Scientist: The target is dihydrofolate reductase from Alphaproteobacteria: MISIHGYAIVCRHGRIADATGAFPPALMNEADWAYFQAELDRADLCVLGSASHRATPNRANRRRLVMSRGAAGLEQREDAWWWAPQEVAFDEVCARLLPAGGRIGVPGGQVAFDYFLHESPPGLRFSEFHLSRATRAAIPDGRGLLRGVEAGRDTDALLREGGLRPGATRVIDADAGVDLTVYVAHPR

The starting design is a 93-residue minibinder: MTEKEKEIAEFKKRKSQFWKAVKESKTVDEMKAVFKGLADFYVEFAKEKGDLETANKIRAIFNEVMSKEPTSEEIFLGMAETRQEIRKKHPGY

Here is the predicted structure of the unmutated complex.
């Protein structure tokens, strides 16, 4: 059994990065970072975009699968596994890398989030999406959590369209105005 | 409140001041100064606990980040990762 868990912190308008693609100070929150690091420590495989991989050293020595159109199919490199989604279907990736099943953690970016929300095979989409919100932050012209956010779509609506439903929202840093909502796939 | 509970509360308060300072920084240079202060605080804490291994690891992370012109994201990650080293050996702090 494969479960796929996404993690992100967004500004109040659903943005994850500034216009240059950088992670802005307004989204830097220790409680959120500690939360999603603990969650990633439970993952058997971390799937992330190549930009996220370059920006975030793998100091925790987590098993990484890097999404990149420039990869040669599915290949092991010195730093990680590299995967071209247009060349190798994700069910084949799972058969090779997680033959006994397991938990996949997806810390971003937008390409990975869009892929696992509505582009991957139906049985291999987000089981959960852990959405932190920096409720007092705005990122003008920032990159959206999902492409639809940049077209003006609401983050909650997009996650629901992907078959996810929000759980209870809890505050994780009252002073900074950061809360967390875990979206889950339909109860099974 | 026990003396240990007071110590933990004070540690968390001081740590949180650095995180607030980094969010309020307007330049990478200001962020670098905040990270230096935080790393020094963690090193002193580890030394006071007799944990030289953790102190050395924290200094190594700091030096690696600062050996090149770090981005704001690299500084943030360094701050978070040095806290992880504290948590590994000193749960509750």
């Amino acid at each position: 059994m494969i479960s796929i868990h996404g993690y992100a912190i967004v500004c109040r308008h659903g943005r994850i990065a500034d216009a240059t693609g950088a992670f802005p100070p307004a989204l830097m929150n220790e409680a959120d970072w500690a939360y999603f690091q603990a969650e990633l420590d439970r993952a058997d495989l971390c799937v992330l975009g190549s930009a996220s991989h370059r920006a975030t050293p793998n100091r925790a020595n987590r098993r990484r699968l890097v999404m990149s159109r420039g990869a040669a199919g599915l290949e092991q490199r010195e730093d990680a596994w590299w995967w071209a989604p247009q060349e190798v279907a994700f069910d084949e990736v799972c058969a090779r890398l997680l033959p006994a099943g397991g938990r996949i953690g997806v810390p971003g970016g937008q390409v990975a989030f869009d892929y696992f929300l509505h582009e991957s095979p139906p049985g291999l989409r987000f089981s959960e999406f852990h959405l932190s919100r920096a409720t007092r932050a705005a990122i003008p012209d920032g990159r959206g959590l999902l492409r639809g956010v940049e077209a003006g779509r609401d983050t909650d609506a997009l996650l629901r369209e992907g078959g996810l439903r929000p759980g209870a929202t809890r505050v994780i840093d009252a002073d900074a105005g950061v809360d967390l909502t875990v979206y889950v796939a339909h109860p099974r | 409140m026990t003396e240990k509970e007071k110590e933990i509360a004070e540690f968390k308060k001081r740590k949180s001041q650095f995180w607030k300072a980094v969010k309020e920084s307007k330049t990478v240079d200001e962020m670098k100064a905040v990270f230096k202060g935080l790393a020094d605080f963690y090193v002193e804490f580890a030394k006071e606990k007799g944990d030289l291994e953790t102190a050395n690891k924290i200094r190594a992370i700091f030096n690696e980040v600062m050996s090149k012109e770090p981005t704001s994201e690299e500084i943030f990650l360094g701050m978070a990762e040095t806290r992880q080293e504290i948590r590994k050996k000193h749960p509750g702090y």

Where does it sit?

Colleague: The structures and binding effects are all predicted from modelled interfaces, not measured. Binder helices 1 and 4 supply most of the contacts. The target offers a hydrophobic patch of F23, M28 and W33, an acidic E30, and a loop carrying T56, P57 and the basic R59. Each candidate is made from, and compared with, the best design so far, which I call the reference.

Scientist: Binder K15, in helix 1, lies against target E30 and forms a salt bridge with it. Does K15H give the target a stronger partner than the reference?

Colleague: No, an equivalent one is predicted. H15 hydrogen-bonds to E30. Binder W19 loses its hydrogen bond to that glutamate, while binder R87 gains a salt bridge to it, so the exchanges may cancel out.

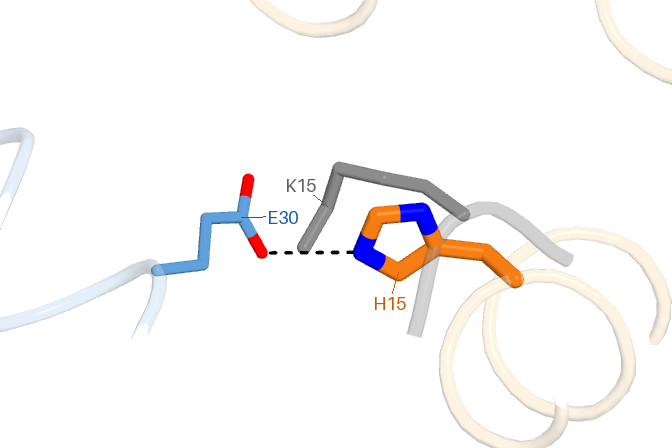
K15H beside target E30, with the old side chain in gray, the new one in orange and the target residue in blue. Here and below, any dashes link polar atoms that lie close in one sampled model; the description keeps to bonds found in a majority of the models.

Scientist: Binder K49, in helix 2, has no lasting contact with the target. Would K49N make a stronger or a weaker candidate?

Colleague: Neither; its modelled binding is equivalent. The asparagine makes no lasting contact either, which probably explains the indifference.

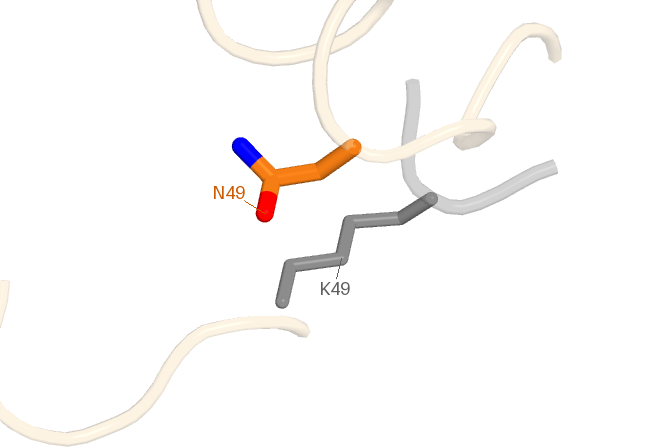
K49N, with no target residue near enough to be drawn.

Scientist: Binder R83, in helix 4, also forms a salt bridge with target E30. Is binding better after R83H, or not?

Colleague: Not better; it is predicted to be unchanged. H83 rests against E30 and hydrogen-bonds to it, which may make up for the lost charge pair.

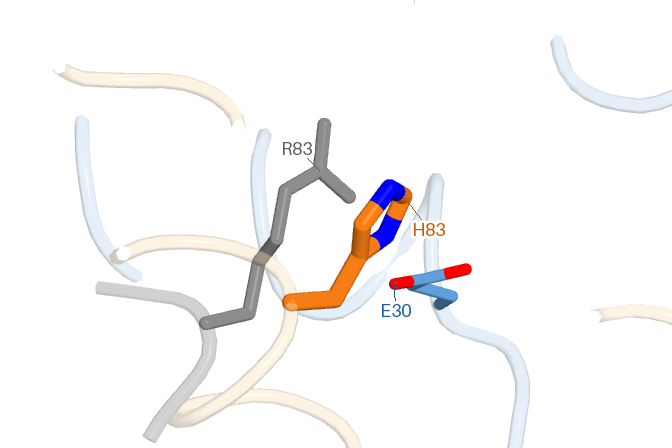
R83H beside target E30.

Scientist: Binder L77, in helix 4, touches target T56. Suppose L77M is introduced together with R83K, at that bridge to target E30. What happens to binding?

Colleague: It is expected to weaken greatly. The candidate has no reliably placed complex, so contacts can't explain the drop, and neither mutation can be blamed alone.

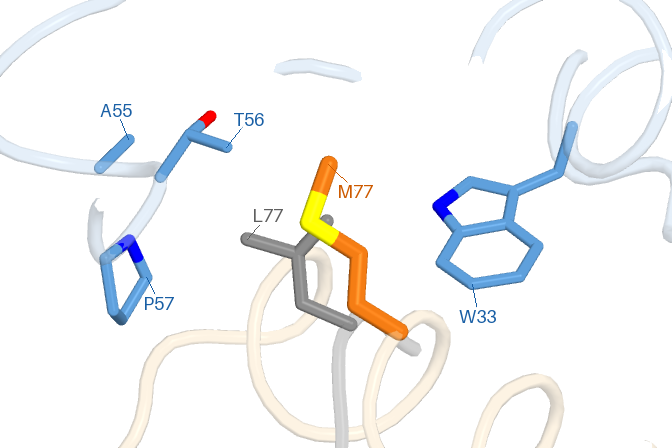
L77M with target W33, A55, T56 and P57.

Scientist: K15R keeps the positive charge that binder K15 presents to target E30. Is it harmful or helpful to the complex?

Colleague: Harmful, by prediction. Arginine's charged group is broader than lysine's and may fit differently, but the binder's placement is too uncertain to tell.

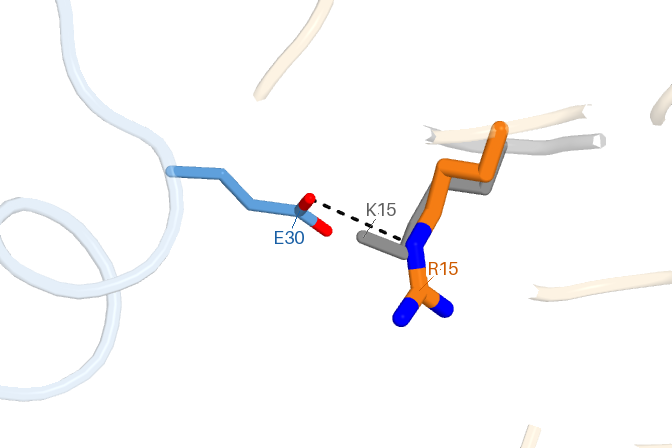
K15R beside target E30.

Scientist: Binder E64, in helix 3, forms a salt bridge with target R59. Does E64T make a stronger partner?

Colleague: No, it is modelled as an equivalent one. The short, neutral threonine only grazes R59, which suggests that this bridge contributes little.

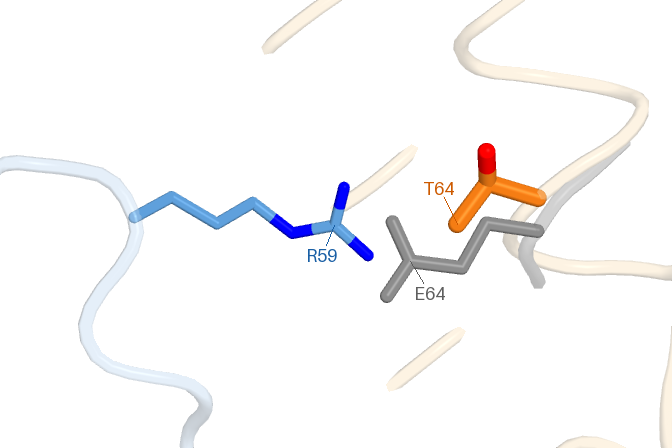
E64T beside target R59.

Scientist: E64Q keeps the length of the side chain that pairs with target R59 but removes its charge. Is that candidate stronger or weaker?

Colleague: Neither, it seems from the prediction. Q64 hydrogen-bonds to R59, and a neutral amide apparently serves as well as the acid.

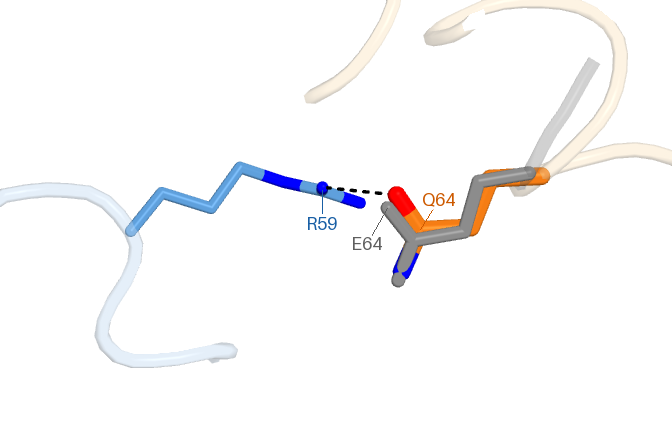
E64Q beside target R59.

Scientist: Binder E81, in helix 4, both leans on target R59 and pairs with its charge. Is binding better after E81V?

Colleague: No, computed binding is about the same. Valine keeps the packing against R59 without the salt bridge, so this charge also looks dispensable when removed alone.

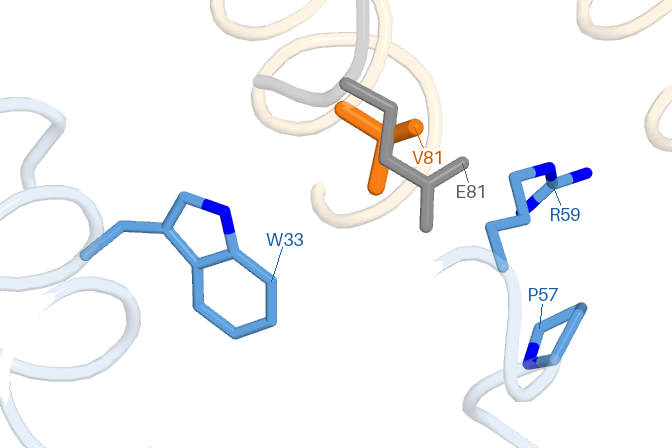
E81V with target W33, P57 and R59.

Scientist: Binder K15 and W19, in helix 1, both lie against target E30, one with a salt bridge and the other with a hydrogen bond. What happens if K15N and W19Q come in together?

Colleague: Binding is predicted to weaken. No dependable arrangement of the complex emerges. Losing both a positive charge and a large ring near E30 is a plausible cause, but their effects can't be separated. The starting design is still the reference.

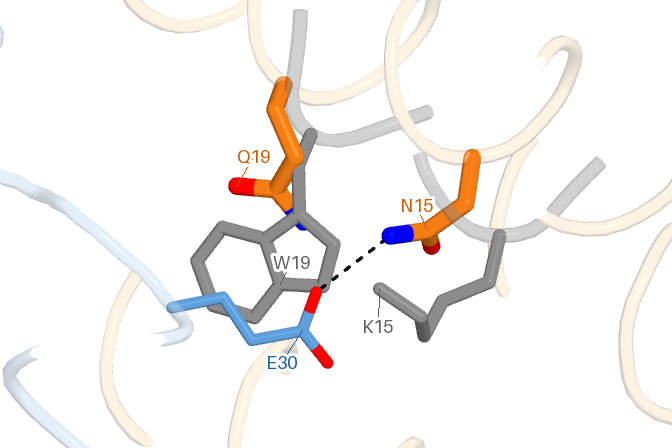
K15N and W19Q around target E30.

Scientist: Binder K23, in helix 1, rests on target M28. Is K23R harmful or helpful?

Colleague: Helpful, with a large predicted gain, and this candidate becomes the reference. R23 lies against target A176, while binder E81 stops packing against target R59. Arginine's flat guanidinium group may offer a better packing surface than lysine's tip, though these contacts hardly explain so large a gain.

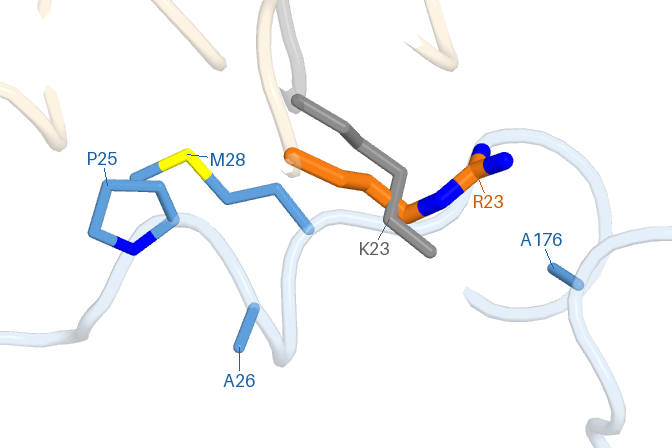
K23R with target P25, A26, M28 and A176.

Scientist: In this reference, binder E64 only brushes target R59. Does E64D give the target a stronger partner?

Colleague: No, an equivalent one by prediction. The shorter aspartate has no persistent target contact, and there is probably little to lose here.

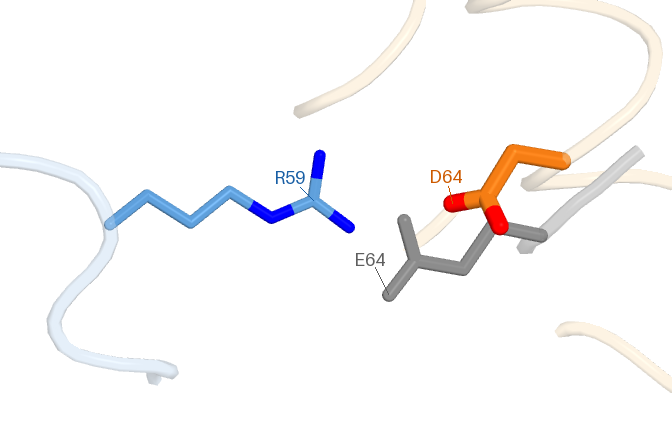
E64D beside target R59.

Scientist: Binder R23 touches target A176, and binder F76, in helix 4, sits on target F23, M28 and W33. Would R23M with F76Y be stronger or weaker?

Colleague: Far weaker, as modelled. Yet M23 meets target M28, N29 and A176, and Y76 keeps the phenylalanine's partners, so lost packing is no explanation. Removing the guanidinium or burying a hydroxyl could be costly, but the pair doesn't tell us which.

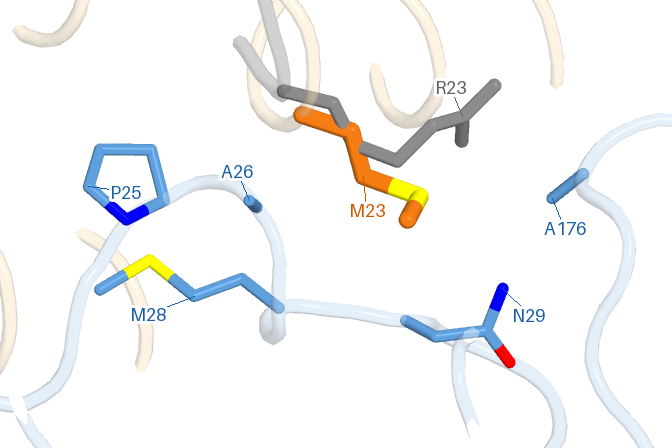
R23M with target P25, A26, M28, N29 and A176.

Scientist: Binder K15 still lies on target E30 and pairs with its charge. With R23 now in the binder, is binding better after K15R?

Colleague: Not better; this time it is predicted to be unchanged. R15 has no stable target contact, but binder W19 gains packing against target M28, and R23 hydrogen-bonds to the M28 backbone. Those gains may offset the lost bridge. The same mutation can fare differently in different backgrounds.

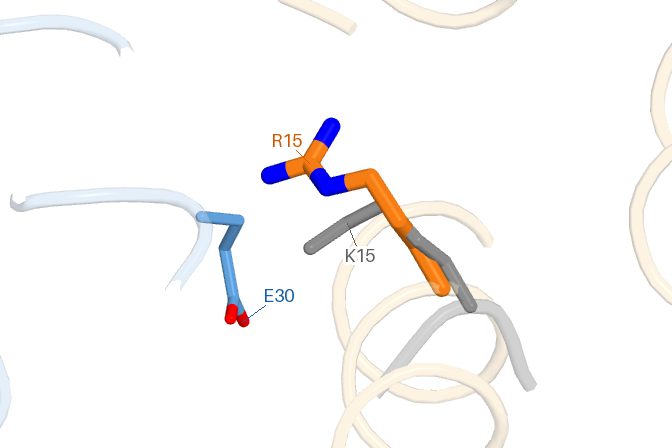
K15R near target E30.

Scientist: Binder L77 now only skims target W33, P57 and R59. Suppose L77I is introduced. What happens to binding?

Colleague: It is expected to improve, and I77 joins R23 in the reference. The isoleucine settles against target W33, and binder E81 regains its packing with target R59. Branching closer to the backbone probably puts the hydrophobic bulk where the tryptophan ring can meet it.

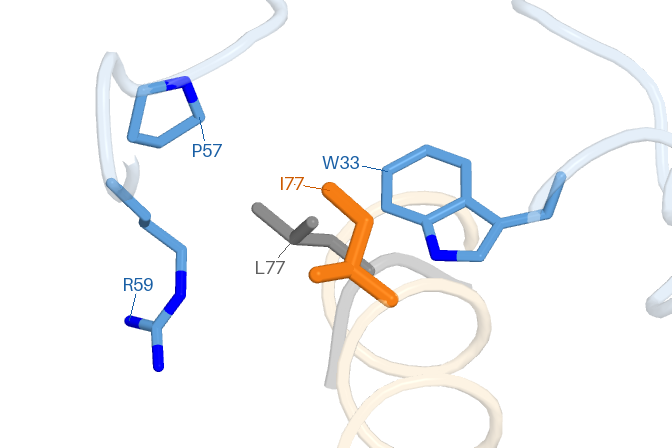
L77I with target W33, P57 and R59.

Scientist: Binder R23 now lies against target P25 and M28, and binder S25, in a loop, just brushes that proline. Is R23I with S25M harmful or helpful?

Colleague: Very harmful, in the prediction. I23 scarcely reaches P25 and M28, and binder M25 only grazes P25. Binder E73 also loses a hydrogen bond to target T56. New packing of binder I61, F76 and I77 against target R59, N29 and T56, respectively, apparently can't compensate. Losing the arginine is a likely contributor, though this pair doesn't isolate it.

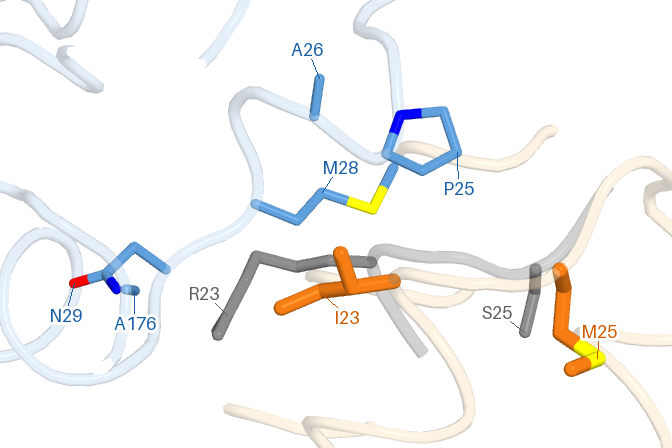
R23I and S25M with target P25, A26, M28, N29 and A176.

Scientist: Take that same binder arginine on target P25 and M28, and change it alone. Does R23V make a stronger partner?

Colleague: No, a weaker one is predicted. Valine makes only glancing contact with target P25, A26 and M28, so it probably lacks the reach. Since lysine also does worse than arginine here, the guanidinium may matter as well as length.

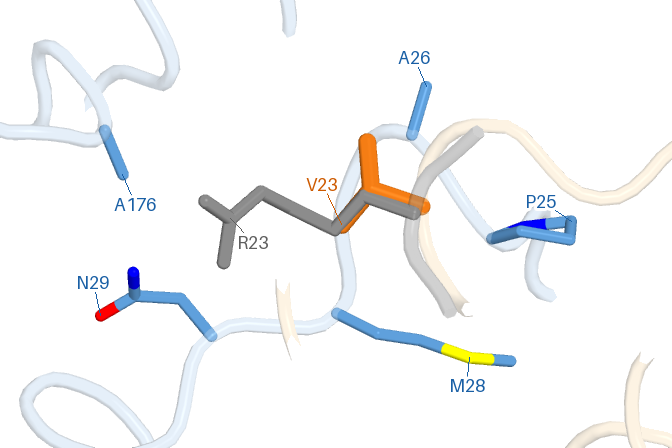
R23V with target P25, A26, M28, N29 and A176.

Scientist: Binder W19 covers target E30 and hydrogen-bonds to it. Would W19R be a stronger or a weaker candidate?

Colleague: Much weaker, it seems from the model. R19 forms a salt bridge with E30, but binder K15 loses both its bridge and its packing there. Binder R23 shifts from target P25 to A176, and binder F76 and Q84 pick up target N29 and W33, respectively. The likely problem is that one bridge merely displaces another, while the broad indole surface is lost.

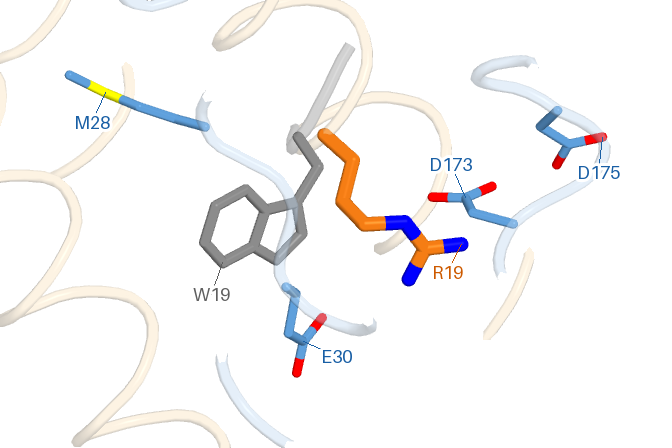
W19R with target M28, E30, D173 and D175.

Scientist: Binder T71, in a loop, has no lasting target contact, while binder F76 sits on target F23, M28 and W33. Is T71I with F76Q harmful or helpful?

Colleague: Helpful, by prediction, and both are carried forward. I71 reaches target A55. Q76 keeps the ring's packing partners and adds a hydrogen bond to the backbone of target N29. Helix 1 adjusts too: binder W19, V22 and R23 gain packing with target N29, M28 and A26, respectively. W19 loses its hydrogen bond to target E30, R23 leaves target P25, and binder M31 leaves target M28. The added hydrophobic contact and an amide that satisfies a backbone group could each help, but neither mutation is seen alone.

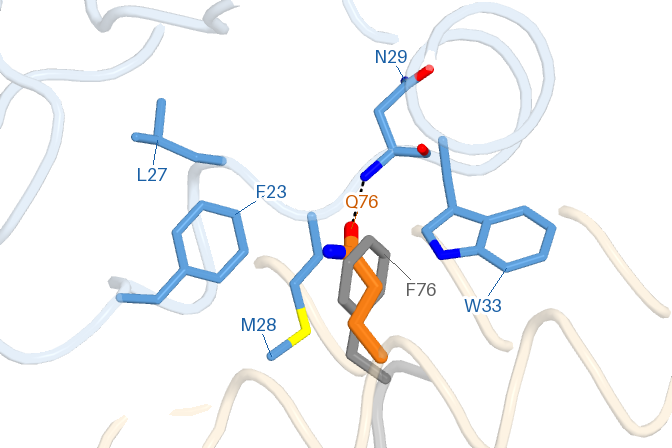
F76Q with target F23, L27, M28, N29 and W33.

Scientist: Which design is best overall?

Colleague: The one carrying K23R, T71I, F76Q and L77I. It is predicted to bind far better than the start, and its interface is modelled with confidence. Its sequence is: MTEKEKEIAEFKKRKSQFWKAVRESKTVDEMKAVFKGLADFYVEFAKEKGDLETANKIRAIFNEVMSKEPISEEIQIGMAETRQEIRKKHPGY

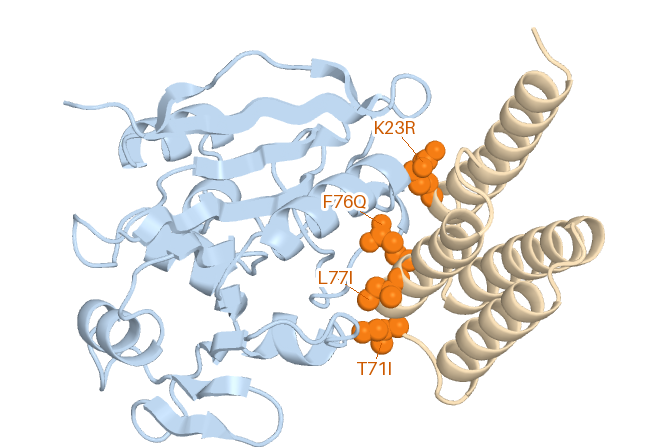
The whole final complex, with the target in pale blue, the binder in pale orange and the side chains that differ from the start as orange spheres.

Scientist: So what does this target want from a binder?

Colleague: The predictions favor close coverage of target F23, M28 and W33, with polar groups that meet the neighboring backbone. The clearest preference is arginine at binder position 23, long enough to lie against target A26 and M28 and hydrogen-bond to the M28 backbone. Binder position 76 needs to cover the hydrophobic patch but need not be aromatic: glutamine is favored when accompanied by isoleucine at 71. Isoleucine is also preferred to leucine at 77, although in the final complex it is binder Q76, A80, E81 and Q84 that surround target W33.

Around target E30, the predictions favor keeping tryptophan at binder position 19, with side chains at 15 and 83 that can offer a positive charge or a hydrogen bond. The binder's acids at 64 and 81, facing target R59, each tolerate replacement.

The things to avoid are a short, branched side chain at binder position 23 and arginine at 19. Arginine at 15 brings no predicted benefit and can do harm. The pairs L77M with R83K, K15N with W19Q, R23M with F76Y, and R23I with S25M are all disfavored, so neither similar chemistry nor added contacts guarantees better predicted binding.